# Mutational analysis of a nanobody designed against PTS lactose/cellobiose transporter subunit IIA

The target was the PTS lactose/cellobiose transporter subunit IIA from Erysipelotrichaceae.

Target sequence: MNLEHAQTAMKIILHAGDAREKTMEALKALEVFNIEEAKKLLEQANDDMIKAHQVQTDALQAESRGEDLEYSILFSHAQDTCMCASSELNVALHLVELFDVVDERFKKLENK

Starting nanobody, numbered sequentially along the chain: EVQLVESGGGLVQAGGSLRLSCVASGITSLSFFMAWYRQPPGNERDWVATITGVGARYADSVKGRFTVSRDNAKNTLYLQMNSLEPEDTATYYCWDWDRLIWGQGTLVTVSS

Predicted structure:
């Protein structure tokens, strides 16, 4: 694996990893029904995830132009990290929406 | 078979507007990550905008002028392009990152 490919893999891991951290922080905010903080963190995770997707898309375009993209454990890990982060973000978004509805129903029951 | 078909391109004067459509067939719903890319004559494909379940993000060069949206009932992704400039001249592609599918492209030409 050449240096350029290793740097590409590390960029994907970095951005997807940042997205995963913010997604987990959003889930922690949901544990105390801080819906607005959770939404804010998911917006930031979305930014990171788009950066990871862009790096990966650029690599796919280079491969389709016939540039040699050597398989490596590092690049395989980058792809796995990107897919995990994407899945976690999607699920977390649904949980935020669900908890928002649940919170409103509790507020009505508490009549506070 | 899953296919993405872009439409709505054409010749427009600088300052004008166009709305591009990308219709997805062979699927029940659009992917969580959908994007628009464009390829100016003689250049590589450049990122324009991405839309996810969380929200949309734009390249700096189009921010404030372009709006990406989706209609899940029609499995259609849209790109509203306003205040068009000659530098926006390109073939515009719909990109489904999850499925790794490009559309065939629709040509936009902006005359000065």
């Amino acid at each position: 694996m050449n240096l350029e490919h290793a740097q590409t893999a590390m960029k994907i891991i970095l951005h997807a990893g940042d997205a995963r951290e913010k997604t987990m922080e959003a889930l922690k905010a949901l544990e105390v029904f801080n819906i607005e903080e959770a939404k804010k963190l998911l917006e930031q995770a979305n930014d990171d995830m788009i950066k990871a997707h862009q790096v990966q898309t650029d690599a796919l375009q280079a491969e389709s132009r016939g540039e040699d993209l050597e398989y490596s454990i590092l690049f395989s890990h980058a792809q796995d990290t990107c897919m995990c982060a994407s899945s976690e973000l999607n699920v977390a978004l649904h949980l935020v929406e669900l908890f928002d509805v649940v919170d409103e129903r509790f507020k009505k029951l508490e009549n506070k | 078979e899953v296919q993405l078909v872009e439409s709505g391109g054409g010749l427009v004067q600088a300052g004008g507007s166009l709305r591009l459509s990308c219709v997805a067939s062979g699927i029940t719903s659009l992917s969580f990550f959908m994007a628009w890319y464009r390829q100016p004559p003689g250049n590589e494909r450049d990122w324009v905008a991405t839309i996810t379940g969380v929200g949309a993000r734009y390249a700096d060069s189009v921010k404030g002028r372009f709006t990406v949206s989706r209609d899940n009932a029609k499995n259609t992704l849209y790109l509203q392009m306003n205040s068009l400039e000659p530098e926006d001249t390109a073939t515009y592609y719909c990109w489904d990152w999850d499925r790794l599918i490009w559309g065939q492209g629709t040509l936009v030409t902006v005359s000065s």

No experimental data were used, and all structures and effects on binding are computational predictions.

## The CDR2 and CDR1 loops

The first variant carried R57Q in CDR2. The binder's R57 had formed salt bridges with target E43 and D47, hydrogen-bonded to the E43 backbone and rested against I50. The variant was far inferior to its parent by the score, and no reliable binding arrangement was predicted. Glutamine is shorter and uncharged, so the loss of ion pairing with this acidic patch was the likely cause.

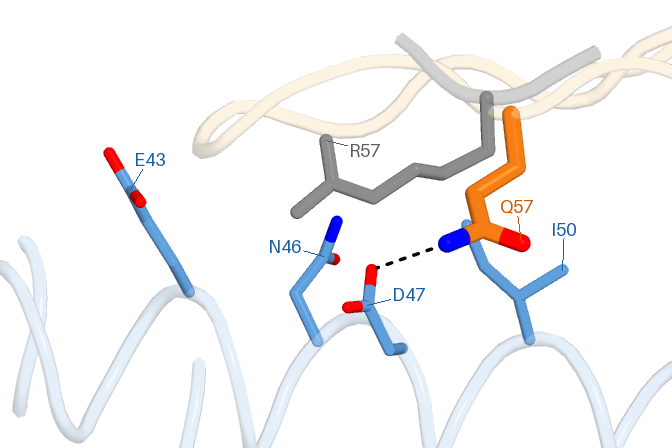
R57Q beside target E43, N46, D47 and I50, with the old side chain in gray, the new one in orange and target residues in blue. Each close-up shows one of several predicted models, with close polar atoms joined by dashes; the text goes by what most predictions agree on, which may be fewer bonds.

G55K replaced a CDR2 glycine that had only grazed target N46. The modelled interface deteriorated sharply, leaving the nanobody's placement uncertain. Although the acidic patch lay nearby, an additional positive charge did not help. The loop may have needed the small size or backbone freedom of glycine.

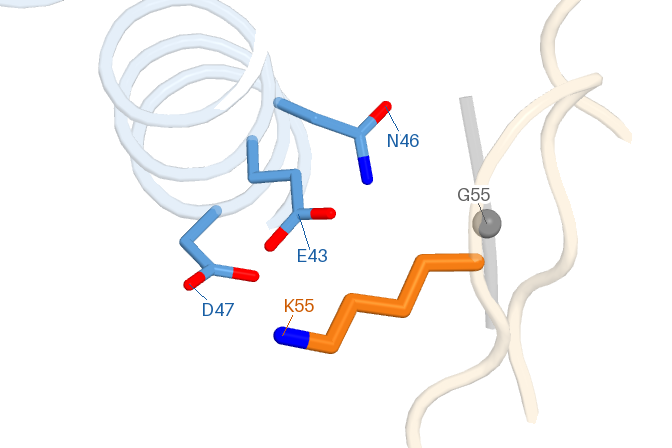
G55K near target E43, N46 and D47.

G53F altered another glycine in that loop, one in marginal contact with target L93. This variant was much inferior by the score and could not be positioned with confidence. An aromatic ring can pair well with leucine, but there was probably too little room for one.

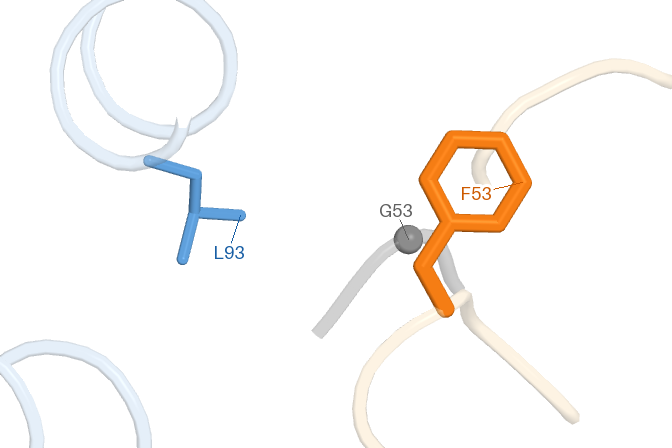
G53F and target L93.

In CDR1, F32L replaced a phenylalanine that lay against target L89, N90 and L93. The modelled interface deteriorated greatly, and no dependable complex emerged. Because leucine is also hydrophobic, the result suggested that this patch required the size or flat face of the ring.

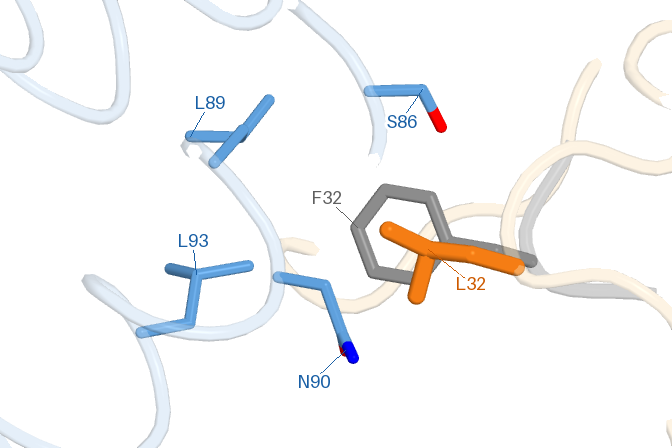
F32L with target S86, L89, N90 and L93.

G53V placed a smaller, branched side chain at the glycine bordering target L93. By the score it fell far below the parent, again without a well-defined binding mode. Even valine apparently crowded the site or imposed a backbone shape unsuited to the loop.

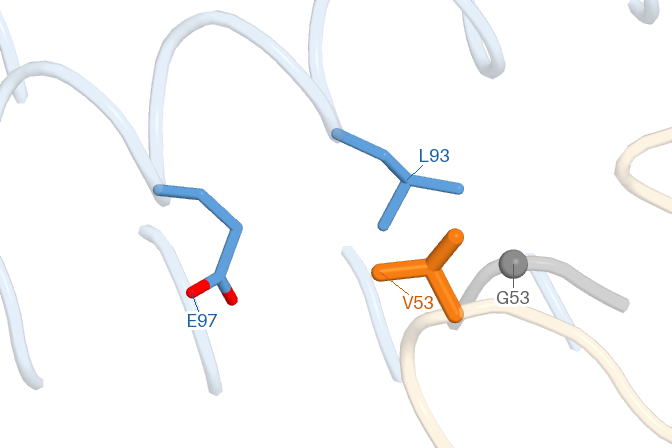
G53V near target L93 and E97.

## CDR3 and the helical surface beside it

D98N removed the charge from a CDR3 aspartate that had lightly touched target S86. The modelled interface was essentially unchanged. N98 made only faint contact with target M83 and S86, suggesting that the negative charge contributed little in this parent. The mutation was not retained.

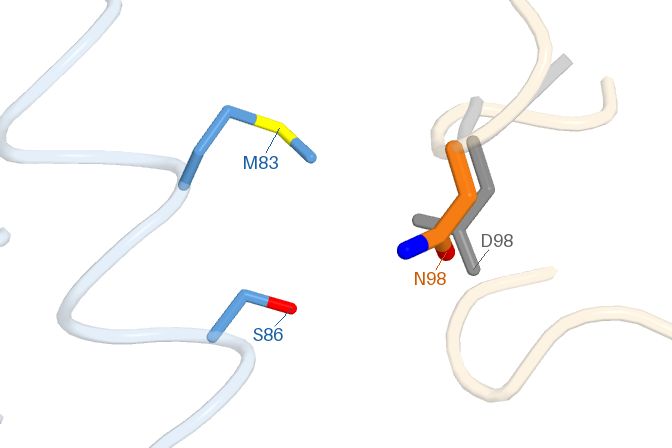
D98N alongside target M83 and S86.

W95T replaced a CDR3 tryptophan that had hydrogen-bonded to target T57 and packed against both T57 and L60. The modelled interface improved, and the variant became the new parent. T95 had no persistent contact with the target, but the binder's W97 rearranged. It left target Q56, C82 and M83, gained contacts with I50 and Q54, and formed a hydrogen bond to T57. Removing one large ring may have relieved crowding and allowed CDR3 to settle differently.

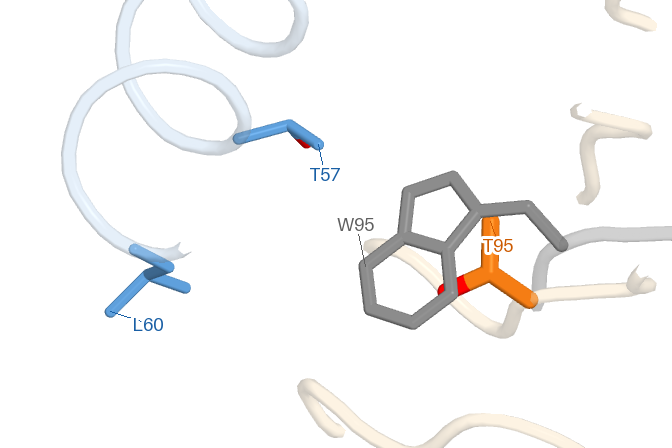
W95T opposite target T57 and L60.

## Charged and aromatic side chains across the three loops

R57A truncated the CDR2 arginine, which in the new parent paired with target D47 and leaned on I50. The variant proved far inferior by the score. A57 scarcely reached I50, and contacts shifted elsewhere. The binder's F32 lost target L93, F33 exchanged S86 for I50, V54 gained L89, and W97 moved from I50 to M49. As with glutamine, the missing salt bridge probably mattered, and the new hydrophobic contacts did not compensate.

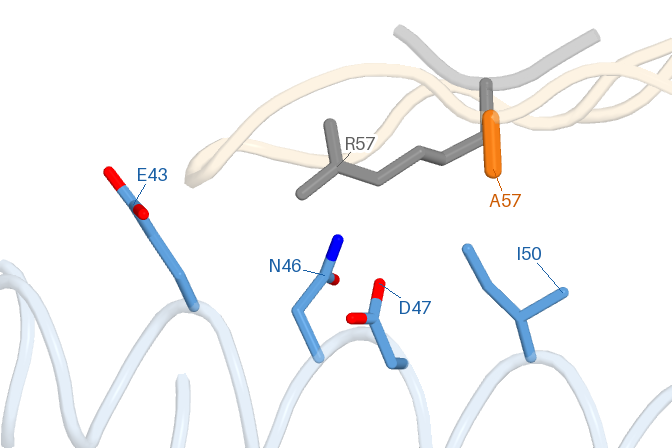
R57A with target E43, N46, D47 and I50.

F33N substituted a small amide for the CDR1 ring that contacted target M49, H53, S86 and L89. A severe deterioration of the modelled interface followed, with no trustworthy placement of the binder. The phenylalanine had bridged two helical stretches of the target, and asparagine presumably could neither fill that space nor suit its partly nonpolar lining.

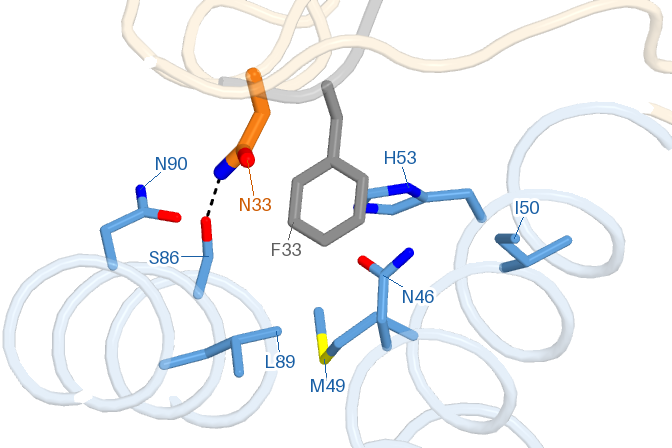
F33N among target N46, M49, I50, H53, S86, L89 and N90.

R57P introduced proline in place of the arginine that engaged target D47 and I50. The variant was greatly inferior by the score, and its orientation on the target was unresolved. Proline may have strained the backbone, but the simplest explanation for all three substitutions was that each removed the long, positively charged side chain.

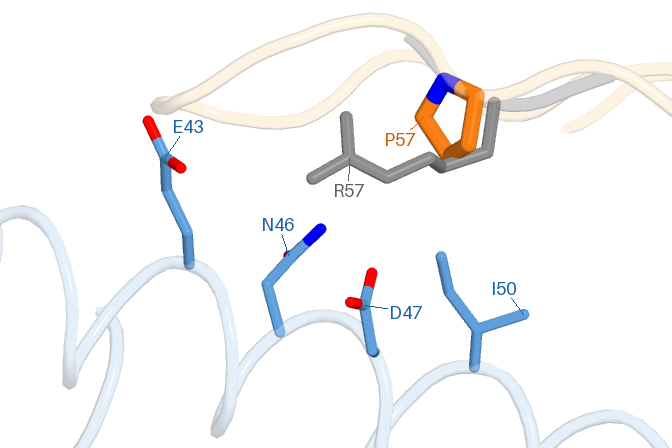
R57P facing target E43, N46, D47 and I50.

D98K reversed the charge of the CDR3 aspartate, which by then formed a hydrogen bond with target S86. The modelled interface deteriorated substantially. K98 lay against target M83 and made no such bond. The binder's W97 lost its contacts with target I50 and Q54 and its hydrogen bond to T57, returning toward Q56, while framework Y37 gained contact with target H53. Since asparagine had been tolerated in the earlier parent, lysine's length or positive charge was a likelier cause than loss of the negative charge alone.

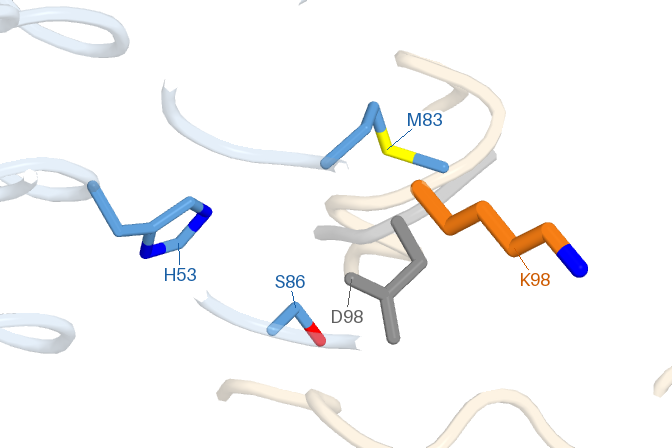
D98K near target H53, M83 and S86.

## The CDR2 and CDR3 sides of the interface

T52S removed a methyl group from a CDR2 threonine that both hydrogen-bonded to and pressed against target N46. This variant was superior by the score and replaced the parent. S52 preserved the hydrogen bond without the accompanying packing. The hydroxyl therefore seemed to be the useful feature, whereas the methyl may have slightly hindered the fit.

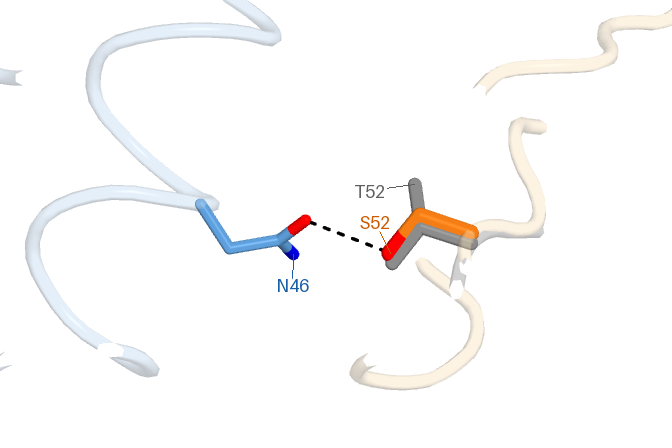
T52S next to target N46.

A56T enlarged a CDR2 residue that had no sustained contact with the target. It was comparable to the parent by the score and was not carried forward. T56 likewise stayed clear of the target, and the binder's V54 lost its contact with target L93 at no evident cost. The position probably lay too far from the surface to contribute directly.

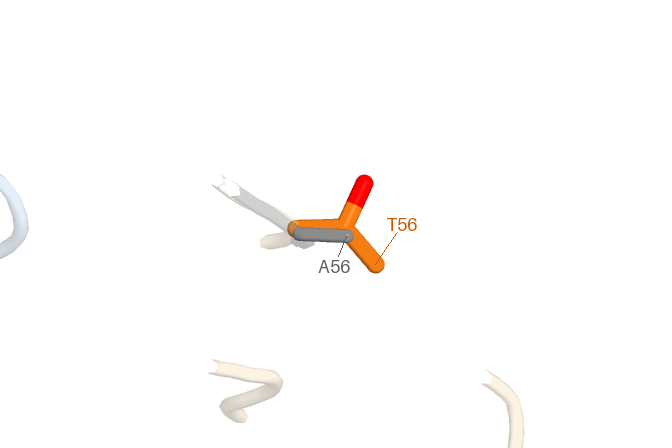
A56T, with no target residue close enough to be drawn.

In CDR3, L100N replaced a leucine that brushed target Q56 and L60. The modelled interface neither improved nor deteriorated appreciably, so leucine was kept. N100 did form a hydrogen bond with target Q56. Such a bond may bring little net benefit when both partners could otherwise bond to water.

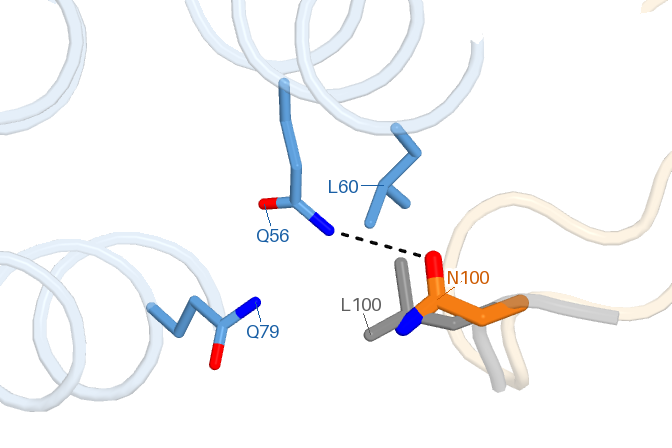
L100N with target Q56, L60 and Q79.

G53I placed isoleucine at the CDR2 glycine that still made only slight contact with target L93. The result was markedly inferior by the score. I53 did pack against L93, but the binder's F32 lost target L89 and L93 and gained H94, while F33 lost S86. The added side chain appeared to displace the CDR1 rings from their usual positions. Crowding of this kind could also account for the phenylalanine and valine variants.

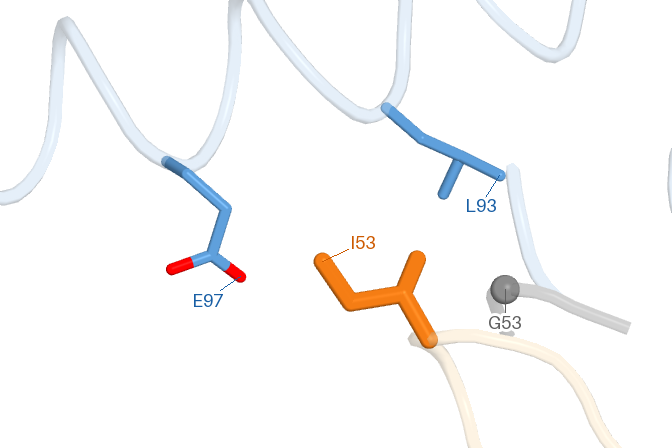
G53I beside target L93 and E97.

W97N replaced the CDR3 tryptophan that contacted target I50, H53 and Q54 and hydrogen-bonded to T57. The modelled interface improved, and the mutation was retained. N97 touched only target H53, while the binder's framework W47 gained contact with target I50. The contacts alone did not explain the gain, although a smaller residue may have let the framework sit more closely against the helix.

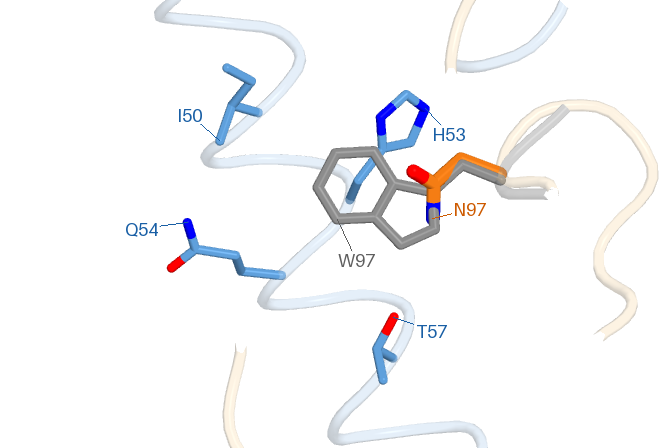
W97N with target I50, H53, Q54 and T57.

## Requirements of the target surface

The best design overall carried T52S+W95T+W97N. It was far superior to the starting nanobody by the score, and its interface was predicted with confidence.

Final sequence: EVQLVESGGGLVQAGGSLRLSCVASGITSLSFFMAWYRQPPGNERDWVATISGVGARYADSVKGRFTVSRDNAKNTLYLQMNSLEPEDTATYYCTDNDRLIWGQGTLVTVSS

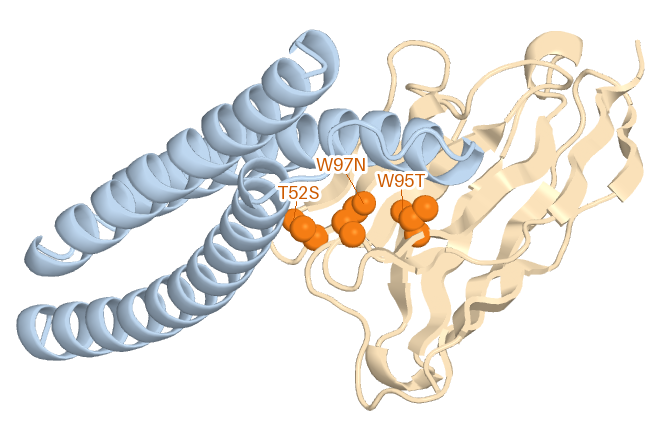
The whole final complex, with the target in pale blue, the binder in pale orange and the side chains that differ from the start as orange spheres.

The predictions favored an arginine at binder position 57, where it paired with target E43 and D47 and lay across I50. They also favored both CDR1 phenylalanines, with F32 covering target L89, N90 and L93, and F33 spanning M49, H53, S86 and L89. Every replacement tried at these three positions was strongly detrimental in the models.

Around these anchors, the predictions favored compact residues. The preferred CDR2 had serine at position 52 to hydrogen-bond with target N46, and glycines at 53 and 55. In CDR3, threonine at 95 and asparagine at 97 were preferred to tryptophan, while a short polar residue at 98 suited target M83 and S86. Binder positions 56 and 100 tolerated the one substitution tried at each.

The framework completed the modelled interface, with Y37 on target T57, R45 on Q61, W47 on I50 and Q54, and W102 on L60. In CDR2, T50 touched target I50, and V54 touched E43 and N46. None of these binder residues was mutated, so their individual importance remained untested.

The predictions argued against removing the arginine or either CDR1 ring, adding side chains at the two CDR2 glycines, placing lysine at 98, or keeping tryptophans at 95 and 97. All three retained mutations made a side chain smaller and reduced its direct contacts, suggesting that the modelled surface favored a few well-matched anchors with little bulk around them.